A nanobody against a Thermoprotei transcriptional regulator

This site poses a problem of mixed chemistry. Leucine, isoleucine and valine side chains on the target's helices lie beside arginines and glutamates, so a binder must cover a greasy surface without leaving nearby charges stranded. The target is a transcriptional regulator from Thermoprotei, possibly just one domain of it. All structures and outcomes here are computed, and none has been tested in the laboratory.

Target sequence: MLRKSLCEKFIKRYSTAIRIAIALDLIRRYNLSQLQSAKLTEVPQPLINYVLQGRRRIRGLEEILGNPEVYNMLKEVSDRIMGGEKIDLCEICMRMRSTLNIEKEP

Starting nanobody: QVQLVESGGGLVQAGGSLRLSCAASGFSGPPFISHWYRQAPGKEREWVAAIFSSGGSTHYADSVKGRFTISRDNAKNTVYLQMNSLKPEDTAVYYCNVFGETSSGRWGDYWGQGTQVTVSS

In silico complex, binder last:
């Protein structure tokens, strides 16, 4: 039986939250507009606004932003994006699974 | 103008308690996320706790779990850090940090000036 990889399961749960977390970091540390950060992270700009206004909650976002190890890793991703690098979510998935202990399934 | 003012620091004996306050002004509402950090002399700044405005979830560094409680009063736009069972190693300057929307509509990251906490044995 062909099973989903850990990366596929991870992306299903966290992909939107990762994109939003990076978008918020770009606004916070690089002073980008919501529109600029939305373009770089491939999210709709209205979604960023709804999250910031408290009108939308994104599954996994507070878990990411409230975990300094994970958030610091995403800051490094933000820096690379601002340096012109194109970054694959698979790379992020590998690092975050280890940090969040997702590989330790019951 | 945006301003964060910490207060409530001081000298306290080990085992004692203090409550820090961070009063925010110049924001259009509660910041999206608020943090407490601390820095002891000769050491790097250390994250202590965080609270989100939406949903109100709280997060703590392992070194303070069970002893410190972060909370907020949205009507006063103030974030608190209740510090119980204080130890000498909690001695540091405590800083408030927020990410929020200013009254002019800009989203930004802001820091307070810090308040000294000294725990004597």
């Amino acid at each position: 039986m062909l099973r989903k990889s850990l990366c596929e399961k991870f992306i299903k749960r966290y992909s939107t939250a990762i994109r939003i977390a990076i978008a918020l970091d770009l606004i916070r540390r690089y002073n980008l507009s919501q529109l600029q950060s939305a373009k770089l992270t491939e999210v709709p700009q209205p979604l960023i606004n709804y999250v910031l206004q408290g009108r939308r909650r994104i599954r996994g976002l507070e878990e990411i932003l409230g975990n300094p190890e994970v958030y610091n890793m995403l800051k490094e991703v933000s820096d690379r994006i601002m340096g012109g690098e194109k970054i694959d979510l698979c790379e992020i998935c590998m690092r975050m699974r280890s940090t969040l202990n997702i590989e330790k399934e019951p | 103008q945006v301003q964060l003012v910490e207060s409530g620091g001081g000298l306290v004996q080990a085992g004692g308690s203090l409550r820090l306050s961070c009063a925010a002004s110049g924001f259009s509402g509660p910041p999206f996320i608020s943090h407490w950090y601390r820095q002891a002399p000769g050491k790097e700044r250390e994250w202590v706790a965080a609270i989100f405005s939406s949903g109100g979830s709280t997060h703590y560094a392992d070194s303070v779990k069970g002893r410190f409680t972060i909370s907020r009063d949205n009507a006063k736009n103030t974030v608190y850090l209740q510090m119980n069972s204080l130890k000498p190693e909690d001695t540091a300057v405590y800083y408030c940090n927020v990410f929020g929307e200013t009254s002019s509509g800009r989203w930004g990251d802001y820091w307070g000036q810090g308040t000294q906490v000294t725990v004597s044995s």

Numbering runs sequentially along each chain rather than by an antibody scheme. Target residues are always marked as such, and all others belong to the nanobody. Each design makes swaps in the baseline, the best design so far, which is initially the starting nanobody.

Problem. S57 in CDR2 hydrogen-bonds to target E62, and W107 in CDR3 rests on target L52. What do S57D and W107V do?

Solution. The pair is computed to be highly unfavorable, with no reliable binding pose. Aspartate may repel the glutamate, and valine offers far less surface than tryptophan.

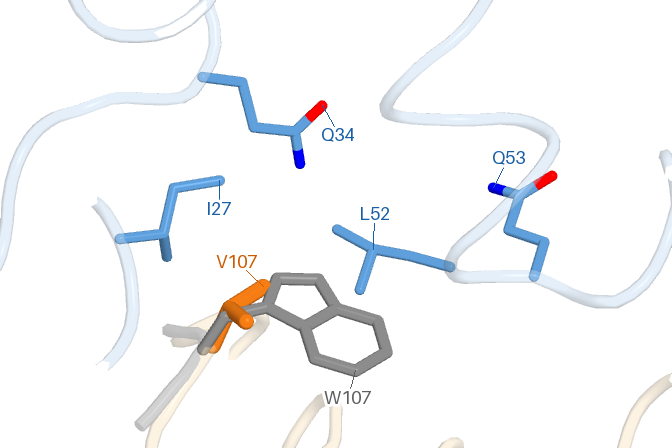
W107V near target I27, Q34, L52 and Q53, with the old side chain gray, the new one orange and target residues blue. In every panel, a dashed line is a polar contact in that particular model; the description keeps to bonds found in a majority of the models.

Problem. F52 in CDR2 lies against target E62 and L65, while F99 in CDR3 covers target L24, I27 and R28. How do F52L and F99Y fare?

Solution. The design is predicted to bind much worse, and its placement is uncertain. Leucine lacks the flat ring, and tyrosine may push a hydroxyl into greasy surroundings.

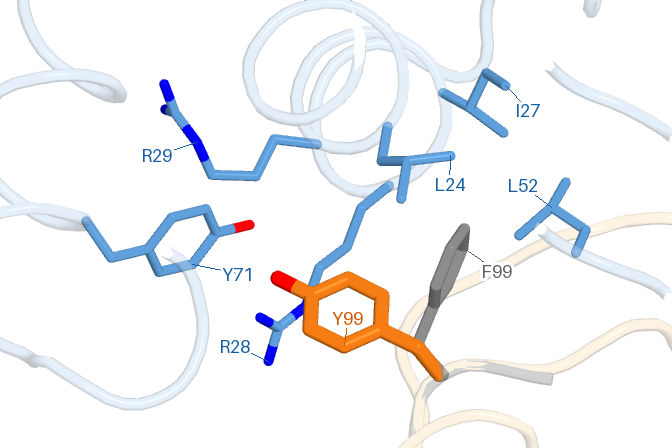
F99Y laid onto the baseline pose, near target L24, I27, R28 and L52.

Problem. F32 in CDR1 nestles among target L24, V51, L52 and L65, and W107 touches target L52. What follows from F32L with W107V?

Solution. The effect is predicted to be strongly deleterious, leaving no dependable pose. Both swaps shrink side chains around the same target leucine, so hydrophobic character alone may be insufficient.

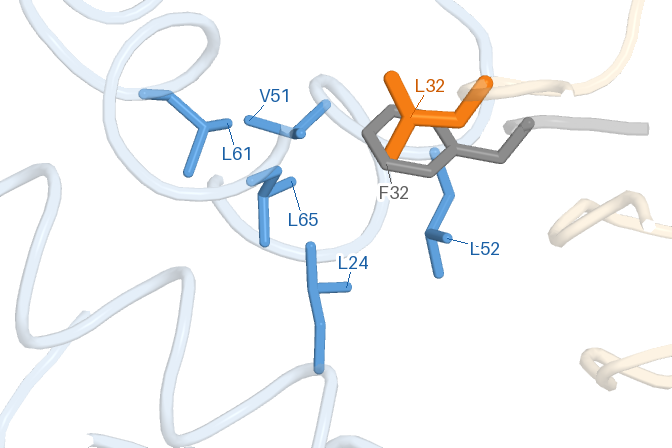
F32L near target L24, V51, L52 and L65.

Problem. F32 and F99 meet the hydrophobic patch on either side of target L24. What happens with F32V and F99N?

Solution. Predicted binding is far worse, and the complex is poorly defined. Short valine and polar asparagine probably leave much of the patch uncovered.

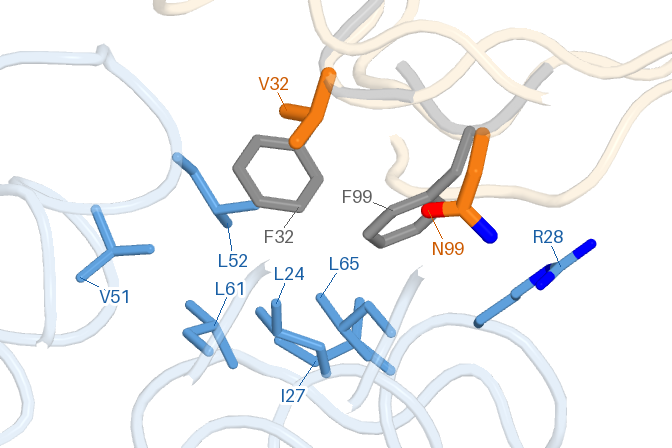
F32V and F99N laid onto the baseline pose, near target L24, I27, R28, V51, L52 and L65.

Problem. F52 contacts target E62 and L65, while S54 in CDR2 grazes target G54, R57 and E62. How do F52M and S54T compare with the baseline?

Solution. They are computed to be unfavorable. M52 keeps the same partners and T54 settles against target G54, so the contacts do not explain the decline. Flexible methionine may fit less snugly than a ring.

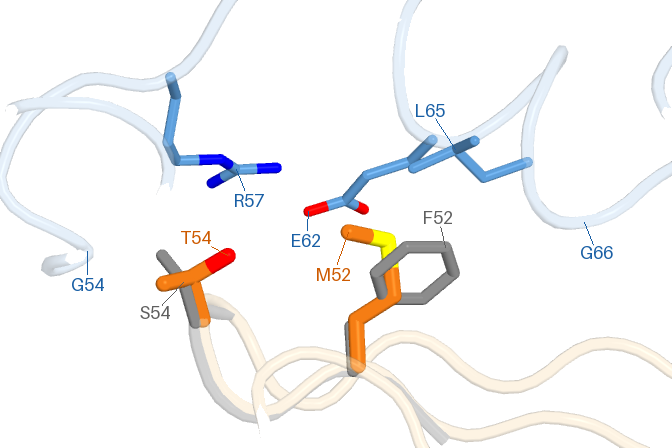
F52M and S54T near target G54, R57, E62 and L65.

Problem. I33 in CDR1 only brushes target L65, and S54 lightly touches target G54, R57 and E62. What do I33S and S54A bring?

Solution. This design is predicted to bind better and becomes the baseline, carrying both swaps forward. S33 has no consistent contact, while A54 rests against target R57. A small methyl group may suit this edge of the site, though neither swap is tested alone.

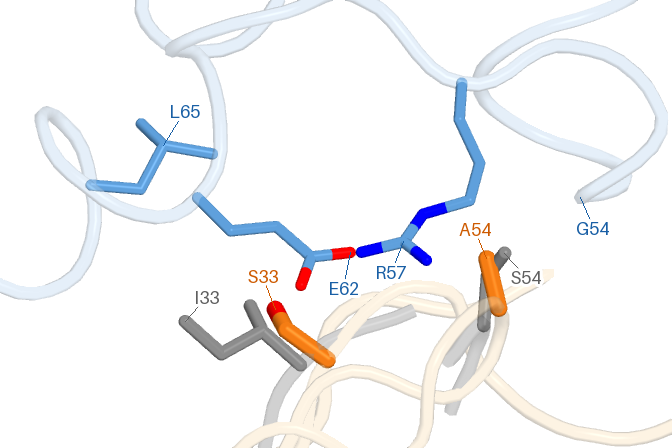
S54A and I33S near target G54, R57, E62 and L65.

Problem. F99 now touches target L24, I27, R28 and L52, and W107 meets target L52 and Q53. What is the effect of F99D with W107L?

Solution. It is predicted to be severely deleterious, with no trustworthy pose. Aspartate could in principle pair with the arginine, but burying a charge among hydrophobic residues is costly, and leucine covers less than tryptophan.

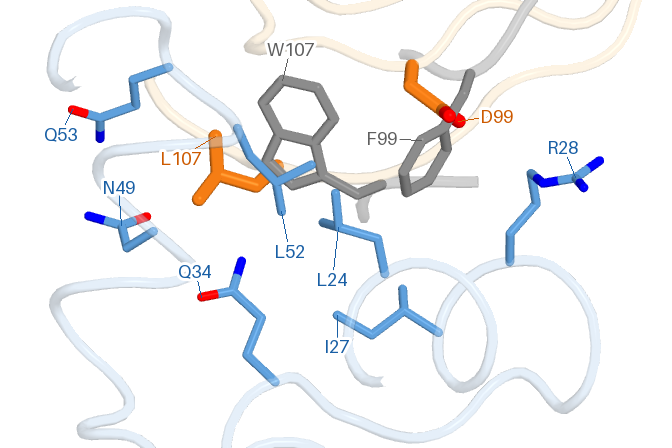
F99D and W107L near target L24, I27, R28, L52 and Q53.

Problem. F32 sits among target L24, V51, L52 and L65, and G55 in CDR2 skims target R57 and E62. How do F32I and G55L perform?

Solution. The pair is computed to be very unfavorable, and no clear pose emerges. Branched isoleucine may fill the ring's space poorly, while leucine could crowd or strain the loop where glycine sat.

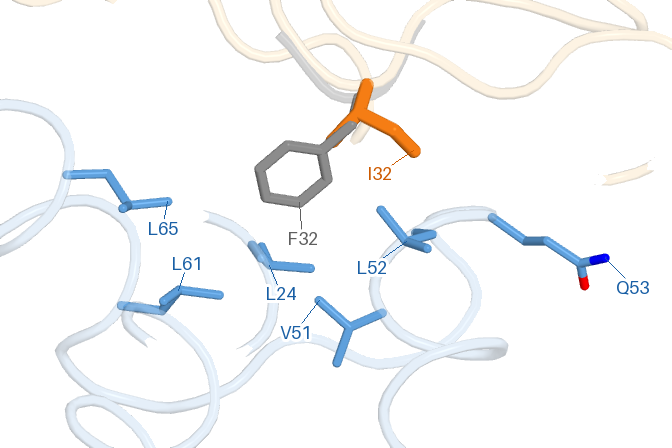
F32I laid onto the baseline pose, near target L24, V51, L52 and L65.

Problem. S57 hydrogen-bonds to target E62, and F99 spans target L24, I27, R28 and L52. What comes of S57A and F99M?

Solution. The nanobody is predicted to bind much worse and cannot be placed reliably. Alanine has no hydroxyl to offer the glutamate, and methionine lacks the rigid aromatic face. Either loss could be responsible.

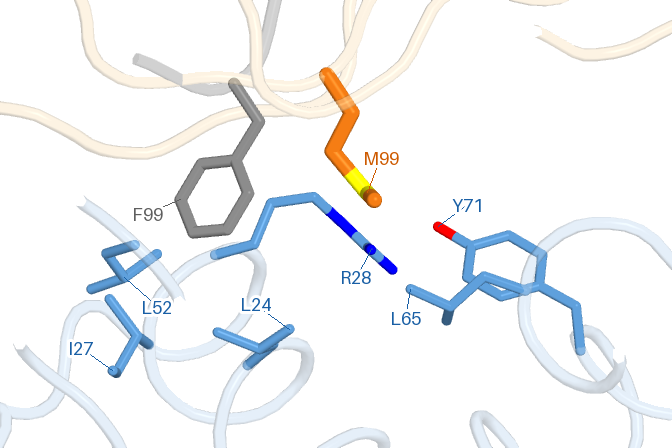
F99M near target L24, I27, R28 and L52.

Problem. F52 leans on target E62 and L65, while R106 in CDR3 has only slight contact with target N31. What do F52I and R106S change?

Solution. The outcome is computed to be highly unfavorable. I52 keeps its partners, S106 makes no lasting contact, and the unchanged F99 loses target L24. That loss suggests a small shift in how the nanobody sits.

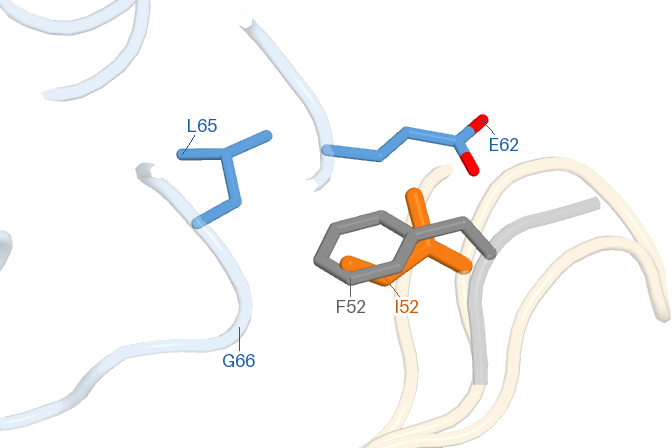
F52I near target E62, L65 and G66.

Problem. S57 bonds to target E62, and W107 lies over target L52 and Q53. How does the design with S57Y and W107Y do?

Solution. Predicted binding is far worse, with the pose left unresolved. Tyrosine keeps a hydroxyl at 57 but holds it much farther out, and at 107 it offers a smaller ring system.

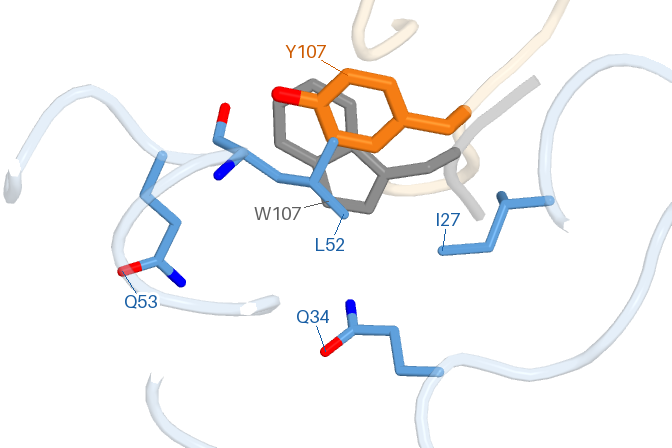
W107Y near target I27, Q34, L52 and Q53.

Problem. With S57 hydrogen-bonded to target E62 and R106 grazing target N31, what happens on making S57Y and R106H?

Solution. These swaps are predicted to be strongly deleterious, again without a dependable pose. W107 is intact this time, which casts suspicion on the bulky tyrosine, though the histidine may contribute.

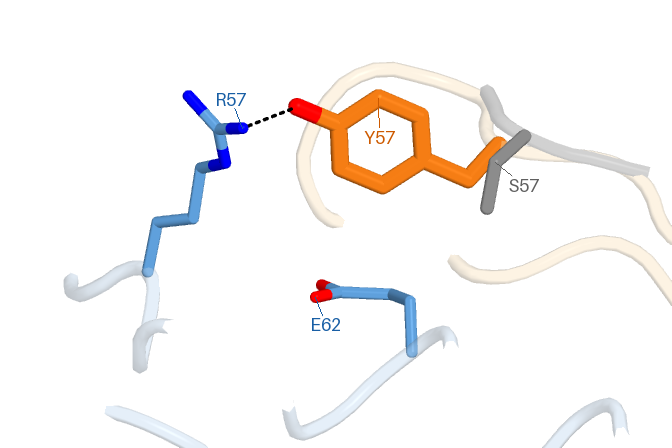
S57Y near target R57 and E62.

Problem. Neither S53 in CDR2 nor T102 in CDR3 touches the target consistently. What do S53W and T102D do?

Solution. The pair is predicted to be beneficial, and both swaps join the baseline. Neither new residue makes a steady contact, so the interface offers no direct explanation. An effect on loop shape is possible.

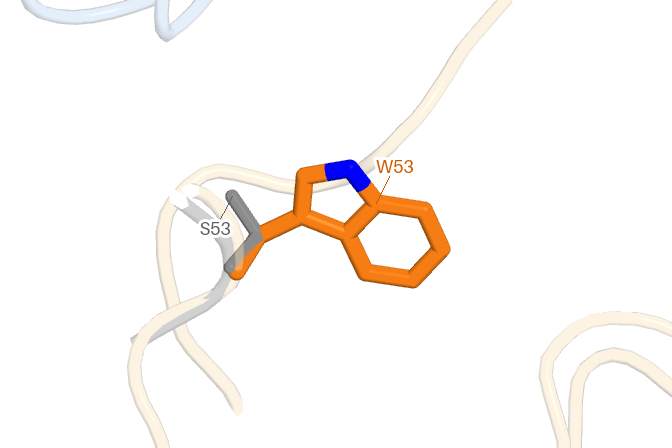
S53W, with no target residue close enough to be drawn.

Problem. F32 contacts target L24, V51, L52 and L65, while S104 in CDR3 has no regular partner. How do F32L and S104D fare?

Solution. The design is predicted to bind much worse. L32 keeps target V51 and L52 but loses target L24 and L65, D104 finds no steady partner, and W107 loses target Q53. Leucine appears too small to bridge the patch, although the added charge could also matter.

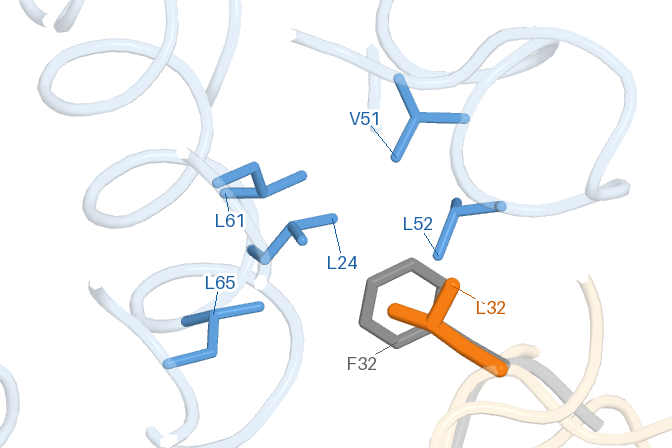
F32L near target L24, V51, L52 and L65.

Problem. G55 lies just within reach of target R57 and E62, and F99 covers target L24, I27, R28 and L52. What results from G55L and F99L?

Solution. The combination is computed to be very unfavorable, and its pose is uncertain. Leucine may again be too bulky at 55, while at 99 it lacks a flat face to lay along the arginine.

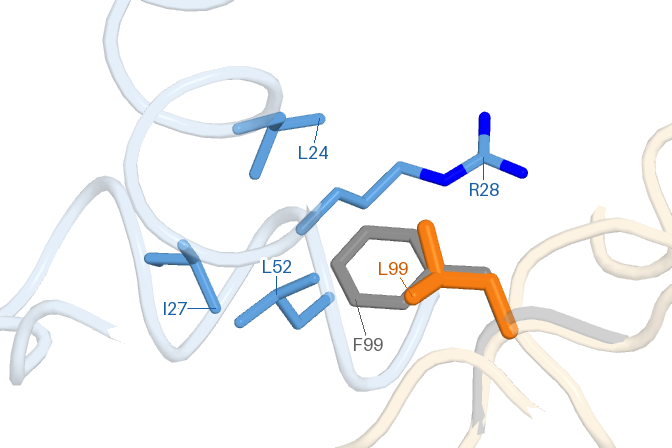
F99L laid onto the baseline pose, near target L24, I27, R28 and L52.

Problem. S57 donates a hydrogen bond to target E62, and R106 brushes target N31. What is the effect of S57N with R106P?

Solution. It is predicted to be severely deleterious, with no settled pose. Asparagine can donate hydrogen bonds but has a different reach from serine, and proline may distort CDR3 just before W107.

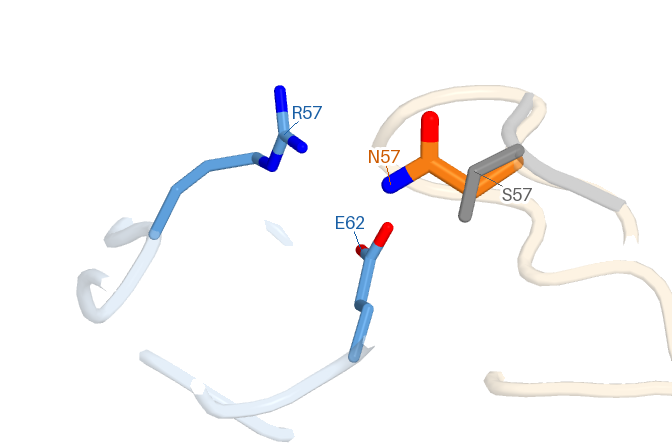
S57N laid onto the baseline pose, near target R57 and E62.

Problem. F52 meets target E62 and L65, and F99 meets target L24, I27, R28 and L52. What happens with F52L and F99W?

Solution. Predicted binding is far worse. Both new residues keep the old partners, and W53 even gains a hydrogen bond to the backbone of target V51 and contacts with target G54 and E62. The contacts do not account for the result, though the altered ring size or the lost ring may spoil the fit.

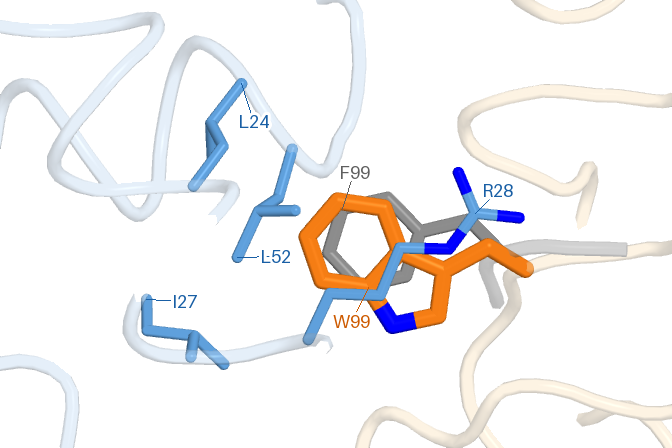
F99W near target L24, I27, R28 and L52.

Problem. F52 still rests on target E62 and L65, and F99 on target L24, I27, R28 and L52. How do F52L and F99Y fare on the present baseline?

Solution. As on the starting nanobody, they are computed to be highly unfavorable and give no reliable pose. The swaps adopted since then apparently cannot make up for changing these phenylalanines.

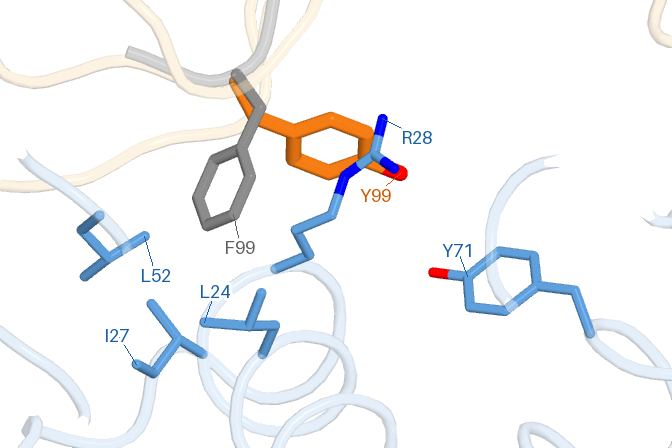
F99Y laid onto the baseline pose, near target L24, I27, R28 and L52.

The best design overall carries I33S, S53W, S54A and T102D. It is predicted to bind far better than the start, with a confidently modelled interface in which A54 now lies against target G54.

Final nanobody: QVQLVESGGGLVQAGGSLRLSCAASGFSGPPFSSHWYRQAPGKEREWVAAIFWAGGSTHYADSVKGRFTISRDNAKNTVYLQMNSLKPEDTAVYYCNVFGEDSSGRWGDYWGQGTQVTVSS

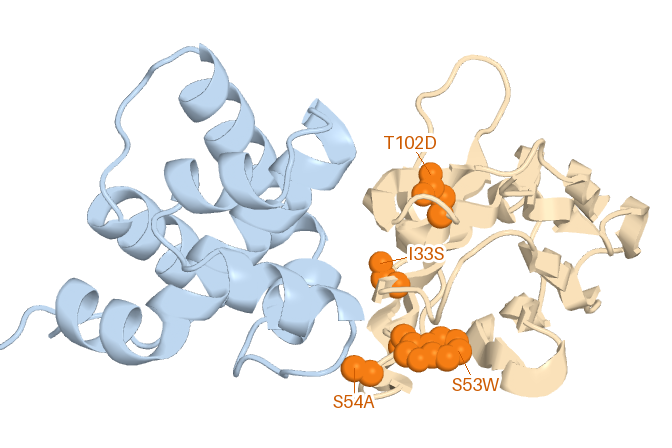
The final complex, with the target pale blue, the nanobody pale orange and side chains that differ from the start as orange spheres.

For this target, the predictions favor an aromatic core: F32 among target L24, V51, L52 and L65, F99 across target L24, I27, R28 and L52, F52 against target E62 and L65, and W107 over target L52 and Q53. At the polar margin they favor a small hydrogen-bond donor, S57, for target E62. N97 hydrogen-bonds to target R28 and D109 forms a salt bridge with it, while W47 and H59 touch target P68 and G66 respectively, but these positions are never varied.

The predictions weigh against aliphatic, polar or differently sized aromatic replacements in the core, against replacing S57 or R106, and against leucine at 55. Because every swap comes with a partner, individual blame remains an inference. The computed gains come from loop positions with little or no initial contact, including a small alanine at 54, with the aromatic core and its polar anchors left in place.